Interviewer: The target is an alpha/beta hydrolase from Actinomycetota: MRSLQSPTIVLVHGEFAESASWNGVIDLLAAAGQRTVAAANPLRGLAADAGAVGDLVRSIEGPIVLVGHGYGGAVITGVVADDVTGLVFVAGYAPDAGESCFTLAQQFPGSTLGEHLDAVLRADETTDLSLVQAHFHAEFAADLPEREVTRLATTQRPITREALLEPAGPRPLWKAVPSRFLIAGNDRLLPATAQRFMAERACARRVLERPTASHAAPVSEPVATAELILEAARHG

The starting minibinder is: MTEEEIKEKEKEFEEMLDKEIKEGVKSAKKFMKILGLDEDFNEEDKLERFQKVNAKRLEKYKKKLEKLAKE

Predicted complex (target, then binder):
């Protein structure tokens, strides 16, 4: 069933990113007349992050389309809200109950995620993980020009080790809400085979693969990303 | 596409998948180490899991090439 109301698009960034990674997508959605909010994803723990996004979603009147990049996909999977009518995963995790981003990243070959991380132990005994900036281009954003990558690497937000290890809750939203997936075919952090597996398991209404896209697909593939979001806004 | 061309493409794909497995096992070990889980790492189990994933991908690729050769 297609919603006759125009939903609000809520964009949820992932690990090693922040909301400006959506800038190209935001420009396209604004040009199409879509109300859009970019959520500040804390990246501290999966249930807590889903709670924070859920608070934002529940404060917005009308239908919601949730869009998750990378770990942000796991976050939107855990949101509890009545008005979510569509999900869009962009190079994103879509865990089933009890799965973590760690276990999903470990099931499929092709990830180099663990090779170039900096770890910082915090006073509260959580561990912040960041991508080493010198390797950010190759690992996160290989399909972007080098000049654009310095800003992304510099402004990345760390994710806790704990968030990556935390199992998803018992009712993944993609079991109840239609979903669409953008597959980043050259993603070195979350392998394309993992993305395809999750899209198939979710019975996605559309799977759009960009064969050369890196994990930075929201930045490098804003047109394809916006296309999926606009479809979700019209049809769920 | 000739039978020789099909076999060459299949061999190239299989070699790519084998390289992916070797790199993936190394990366998985490093990831588990930085997460403090390296005592739980079993290289043989990881290798077997990745081989099963890639065997299915290879079979799919072979069927795709057979279909294209008939078109």
């Amino acid at each position: 069933m297609r919603s006759l109301q125009s939903p609000t698009i809520v964009l949820v960034h992932g690990e090693f990113a922040e909301s400006a990674s959506w800038n190209g997508v935001i420009d396209l959605l604004a040009a199409a007349g879509q109300r859009t909010v970019a959520a500040a994803n804390p990246l501290r723990g999966l249930a807590a992050d889903a709670g924070a996004v859920g608070d934002l979603v529940r404060s917005i009147e009308g239908p919601i389309v949730l869009v998750g990049h990378g770990y942000g996909g796991a976050v939107i999977t855990g949101v509890v809200a009545d008005d979510v009518t569509g999900l869009v995963f962009v190079a994103g995790y879509a865990p089933d109950a009890g799965e973590s981003c760690f276990t999903l990243a470990q099931q499929f070959p092709g990830s180099t995620l663990g090779e170039h991380l900096d770890a910082v132990l915090r006073a509260d005994e959580t561990t912040d993980l960041s991508l080493v900036q010198a390797h950010f281009h190759a690992e996160f954003a290989a399909d972007l020009p080098e000049r654009e990558v310095t800003r992304l690497a510099t402004t990345q937000r760390p994710i806790t080790r704990e968030a990556l290890l935390e199992p998803a809750g018992p009712r993944p939203l993609w079991k109840a809400v239609p979903s669409r997936f953008l597959i980043a075919g050259n993603d070195r952090l979350l392998p394309a085979t993992a993305q395809r597996f999750m899209a198939e398991r979710a019975c996605a209404r559309r799977v759009l693969e960009r064969p050369t896209a890196s994990h930075a697909a929201p930045v490098s593939e804003p047109v394809a990303t916006a296309e999926l979001i606009l479809e979700a806004a019209r049809h769920g | 596409m000739t039978e020789e061309e099909i076999k060459e493409k299949e061999k190239e794909f299989e070699e790519m998948l084998d390289k992916e497995i070797k790199e993936g096992v190394k990366s998985a070990k490093k990831f588990m180490k930085i997460l403090g889980l390296d005592e739980d790492f079993n290289e043989e189990d990881k290798l077997e899991r990745f081989q099963k994933v890639n065997a299915k991908r290879l079979e799919k690729y072979k069927k795709k090439l057979e279909k294209l050769a008939k078109e």

Designer: All structures and binding effects here are computed predictions, not laboratory measurements.

Interviewer: Would E20Q, in the binder's first helix, bind better or worse than the starting design?

Designer: Worse, by prediction. Glutamine rests on target P109 and G110 just as glutamate does, while binder K46 loses a hydrogen bond to target Q106. The negative charge may matter, though the contacts don't show why.

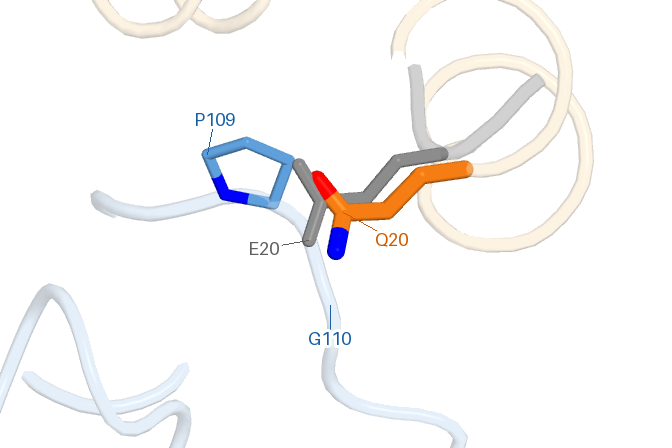
E20Q beside target P109 and G110, with the old side chain gray, the new one orange and target residues blue. Only one of the repeated predictions is pictured each time, with dashes for its possible hydrogen bonds; the text counts only contacts that most of the models share.

Interviewer: Does A28Q+F50Y tighten or loosen binding?

Designer: Seemingly neither, in the model. Binder Q28 reaches target Q106, which alanine only grazes. In the second helix, Y50 keeps phenylalanine's packing on target Q107, F108 and P109 and hydrogen-bonds to Q106's backbone. Binder K46 loses its bond to that backbone, so gains and losses may cancel. The starting design remains the current lead.

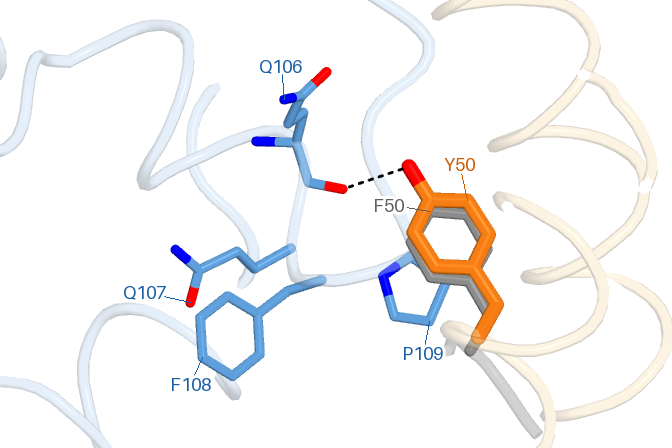
F50Y with target Q106, Q107, F108 and P109.

Interviewer: Is A28E+L35N a poorer binder than the current lead?

Designer: Yes, it is predicted to be far poorer, with no reliable placement on the target. The original L35, in the first helix, packs against target F102 and R161. Polar asparagine may suit that spot badly, but the new charge at binder position 28 could also be responsible.

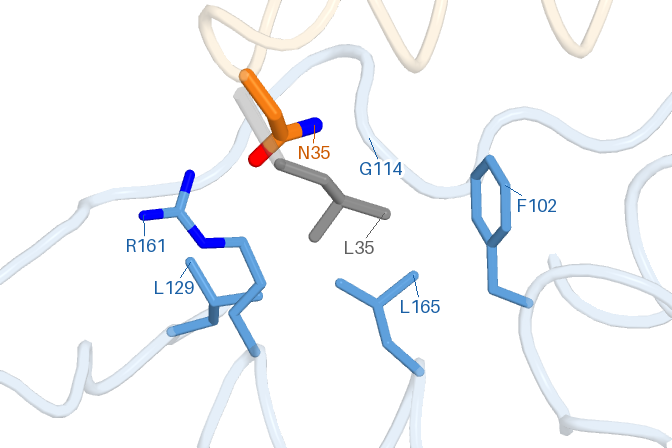
L35N with target F102, G114, L129, R161 and L165.

Interviewer: Does A28S+R57D improve binding?

Designer: No, predicted binding drops. Binder S28 hydrogen-bonds to target Q106, and D57, in the second helix, hydrogen-bonds to target T193, where arginine packs. Binder E23 also gains a salt bridge with target R188. These added bonds leave the decline unexplained.

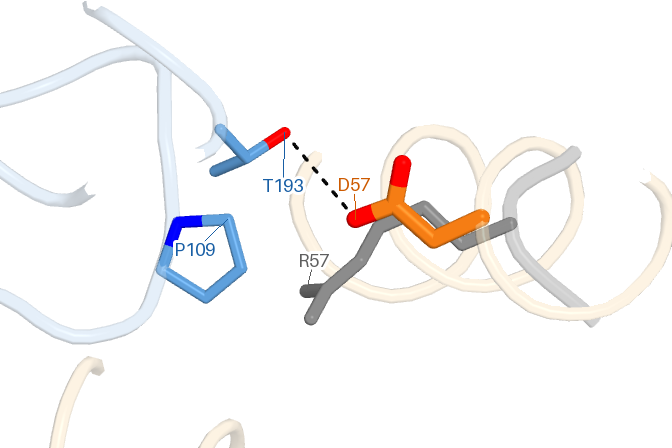
R57D with target P109 and T193.

Interviewer: Would S27H+G36E bind better or worse?

Designer: Worse, the model says. In the binder's first helix, S27 hydrogen-bonds to the backbone of target S111. Histidine gives that up and bonds to target E115 instead, while E36, in the binder's loop, skims target R161 as glycine does. A small side chain may fit better against the target's backbone, though neither substitution is tested alone.

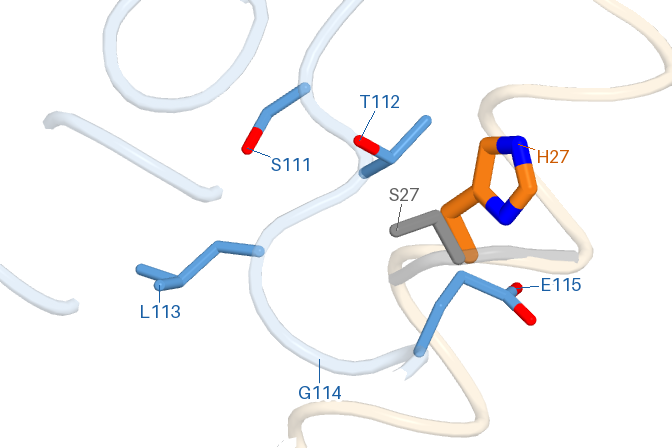
S27H with target S111, T112, L113, G114 and E115.

Interviewer: What does K30H+V53W do to binding?

Designer: It loosens it greatly, by prediction. Binder H30 keeps lysine's contact with target E115 and adds G114. W53, in the second helix, lies on target F108 and P109 like valine. However, binder I34 loses target A119, and L37 loses target F102. The bulky tryptophan may be shifting the binder.

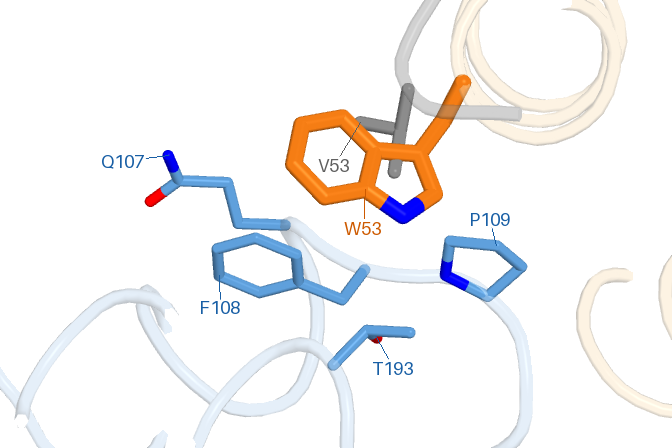
V53W with target Q107, F108, P109 and T193.

Interviewer: Is S27T+K30N+F31G+K46T a poorer binder?

Designer: Yes, far poorer in the prediction. Binder F31 fills a largely hydrophobic patch formed by target F102, L113, G114, L117 and L164, which glycine hardly reaches. On the binder, T27 loses the bond to target S111, N30 leaves target E115, and T46 lets go of target Q106. The emptied patch is a plausible cause among several.

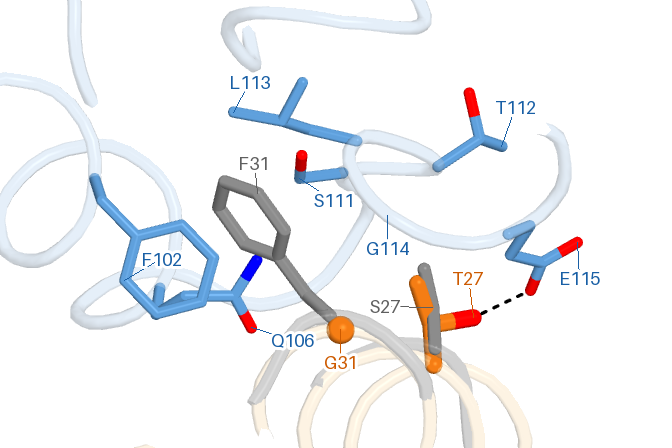
S27T and F31G with target F102, Q106, S111, T112, L113, G114 and E115.

Interviewer: Does E20M+E23L+A28T+I34L help?

Designer: No, predicted binding is far worse, and the model finds no convincing complex. These first-helix substitutions remove two negative charges, enlarge position 28 and reshape the side chain that rests on target L117 and A119. Their effects can't be separated.

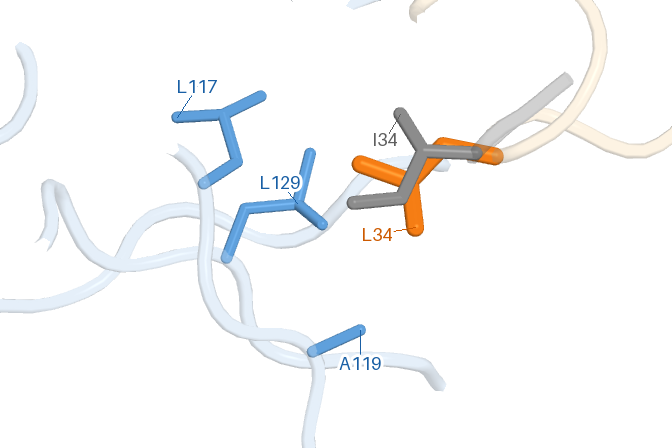
I34L with target L117, A119 and L129.

Interviewer: Would E20K+K30Q+M32K+F50I bind better or worse?

Designer: Much worse, by prediction, again without a trustworthy docking. Binder position 20 reverses charge, position 30 loses its charge near target E115, a lysine replaces the methionine on target F102, and position 50 loses the ring lying over target F108 and P109. Any of these could hurt.

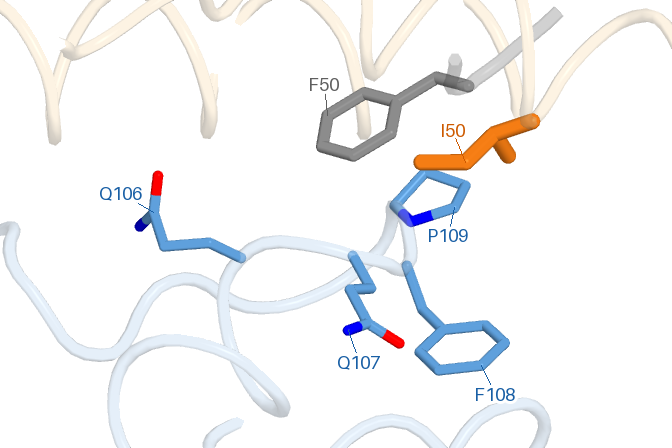
F50I, laid onto the earlier design's pose, with target Q106, Q107, F108 and P109.

Interviewer: With E20H+V53L, is binding tighter or looser?

Designer: Far looser, the model suggests, and the binder's position is uncertain. Both original residues touch target P109. Losing the glutamate may be costly, or leucine may fit poorly where the shorter valine sits.

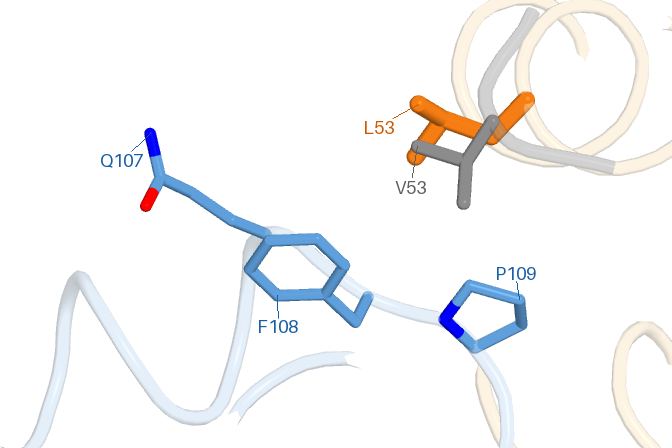
V53L with target Q107, F108 and P109.

Interviewer: Is G24S a poorer binder?

Designer: No, it is predicted to be better. This first-helix glycine only brushes target G110, whereas serine packs on target P109 and hydrogen-bonds to G110's backbone. Binder K30 also gains a salt bridge with target E115. A small hydroxyl side chain seems to fill the gap beside this target loop. This candidate becomes the current lead.

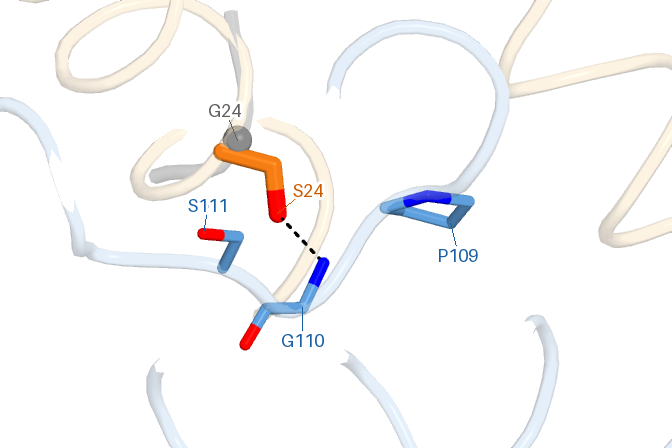
G24S with target P109, G110 and S111.

Interviewer: Does S24G+K26V+M32Y+L37H improve on it?

Designer: No, computed binding falls. Restoring glycine removes the bond to target G110. Binder V26 stays marginal, Y32 keeps methionine's contacts with target F102 and Q106, and loop residue H37 trades target F102 for L165. Losing the serine probably contributes, given its benefit alone.

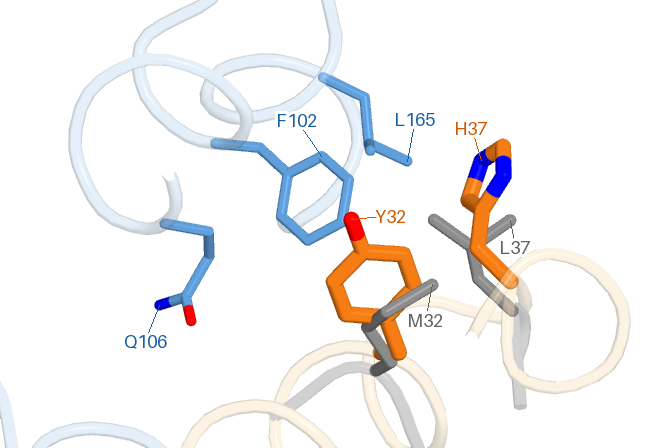
M32Y and L37H with target F102, Q106 and L165.

Interviewer: Would R57N bind better or worse?

Designer: Neither; it is predicted to be about the same. Asparagine hydrogen-bonds to target T193 in place of arginine's packing, while binder S27 loses a bond to target G114's backbone. Arginine seems dispensable here, but the current lead stays.

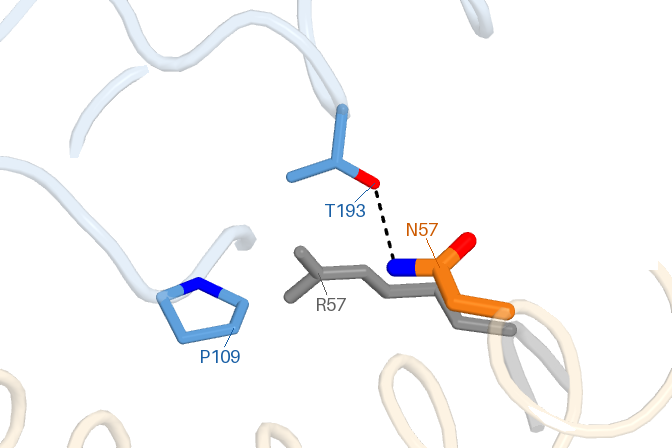
R57N with target P109 and T193.

Interviewer: Does N54Q+K60R tighten or loosen binding?

Designer: Apparently neither, in the model. In the binder's second helix, the longer Q54 settles against target P109, while position 60 has no lasting target contact with either residue. The substitutions aren't kept.

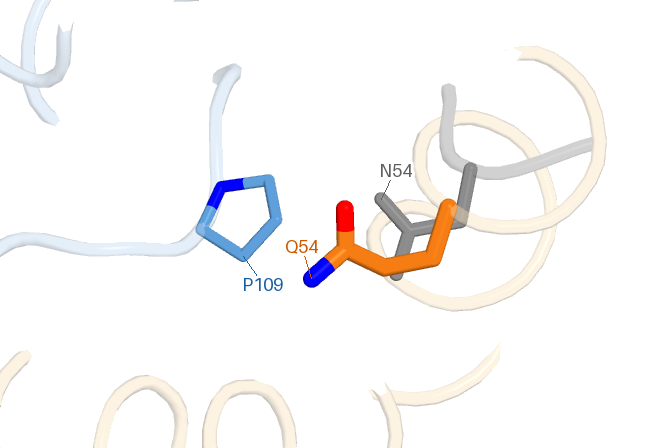
N54Q with target P109.

Interviewer: Is F31M+F50Y a poorer binder?

Designer: No, the prediction is better. Binder M31 covers target F102, L113, G114 and L117 as phenylalanine does, and Y50 adds a hydrogen bond to target Q106's backbone. Flexible methionine may mould to the patch. F50Y brings no net gain alongside A28Q earlier, but neither substitution here is isolated. Both join S24 in the current lead.

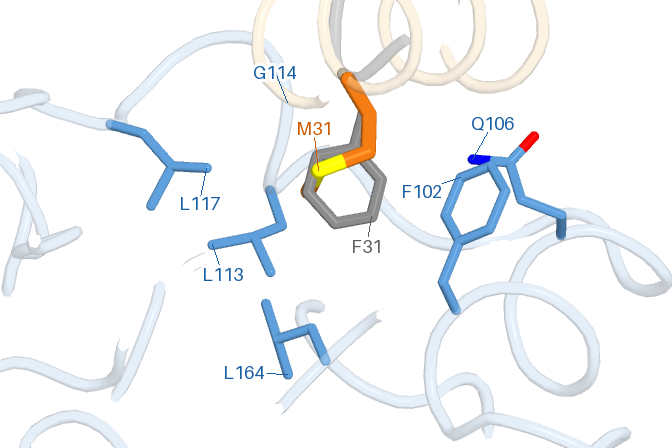
F31M with target F102, Q106, L113, G114, L117 and L164.

Interviewer: Does I21T+A28Q+K46Q+R49I improve binding?

Designer: Yes, predicted binding goes up. Binder T21, like isoleucine, stays off the target, and Q28 packs on target Q106. In the second helix, Q46 keeps only lysine's bond to Q106's backbone, and I49 packs on target Q107 without arginine's hydrogen bonds. Binder V53 regains target F108, while Y50 loses its bond to Q106. Better packing may outweigh the lost bonds, though no single substitution can be credited. All four are kept.

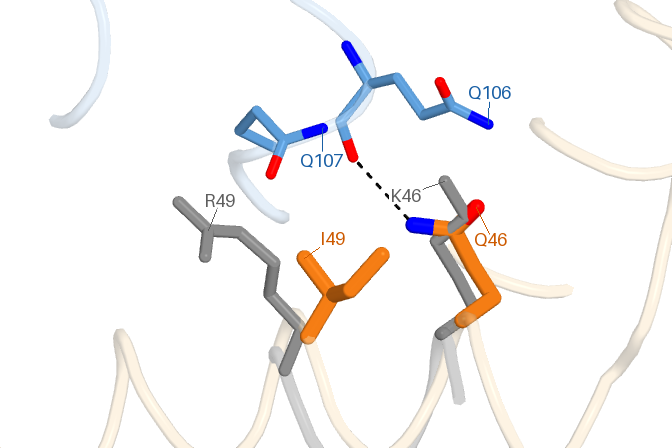
R49I and K46Q with target Q106 and Q107.

Interviewer: Which design is best overall?

Designer: That candidate, carrying I21T+G24S+A28Q+F31M+K46Q+R49I+F50Y. It has a confidently modelled interface and is predicted to bind far better than the start: MTEEEIKEKEKEFEEMLDKETKESVKSQKKMMKILGLDEDFNEEDQLEIYQKVNAKRLEKYKKKLEKLAKE

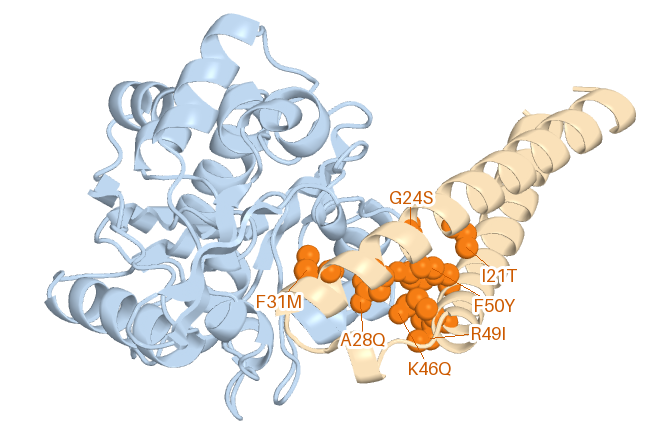
The whole final complex, with the target pale blue, the binder pale orange and side chains that differ from the start as orange spheres.

Interviewer: What does this target want from a binder?

Designer: The predictions favor hydrophobic side chains around target F102, L113 and L117, supplied by binder M31, M32, I34, L35 and L37. Along the target loop from P109 to G114, they favor small hydrogen-bonding residues, S24 and S27, with K30 pairing with target E115. Target F108 and P109 suit an aromatic ring at binder position 50 and a compact valine at 53. Glutamines at binder positions 28 and 46 and isoleucine at 49 fit against target Q106 and Q107.

The predictions argue against replacing binder E20 and, less certainly because those substitutions come in groups, against glycine at 31, polar residues at 35 or 37, and extra bulk at 27 or 53. An added hydrogen bond, such as one to target T193, need not improve predicted binding.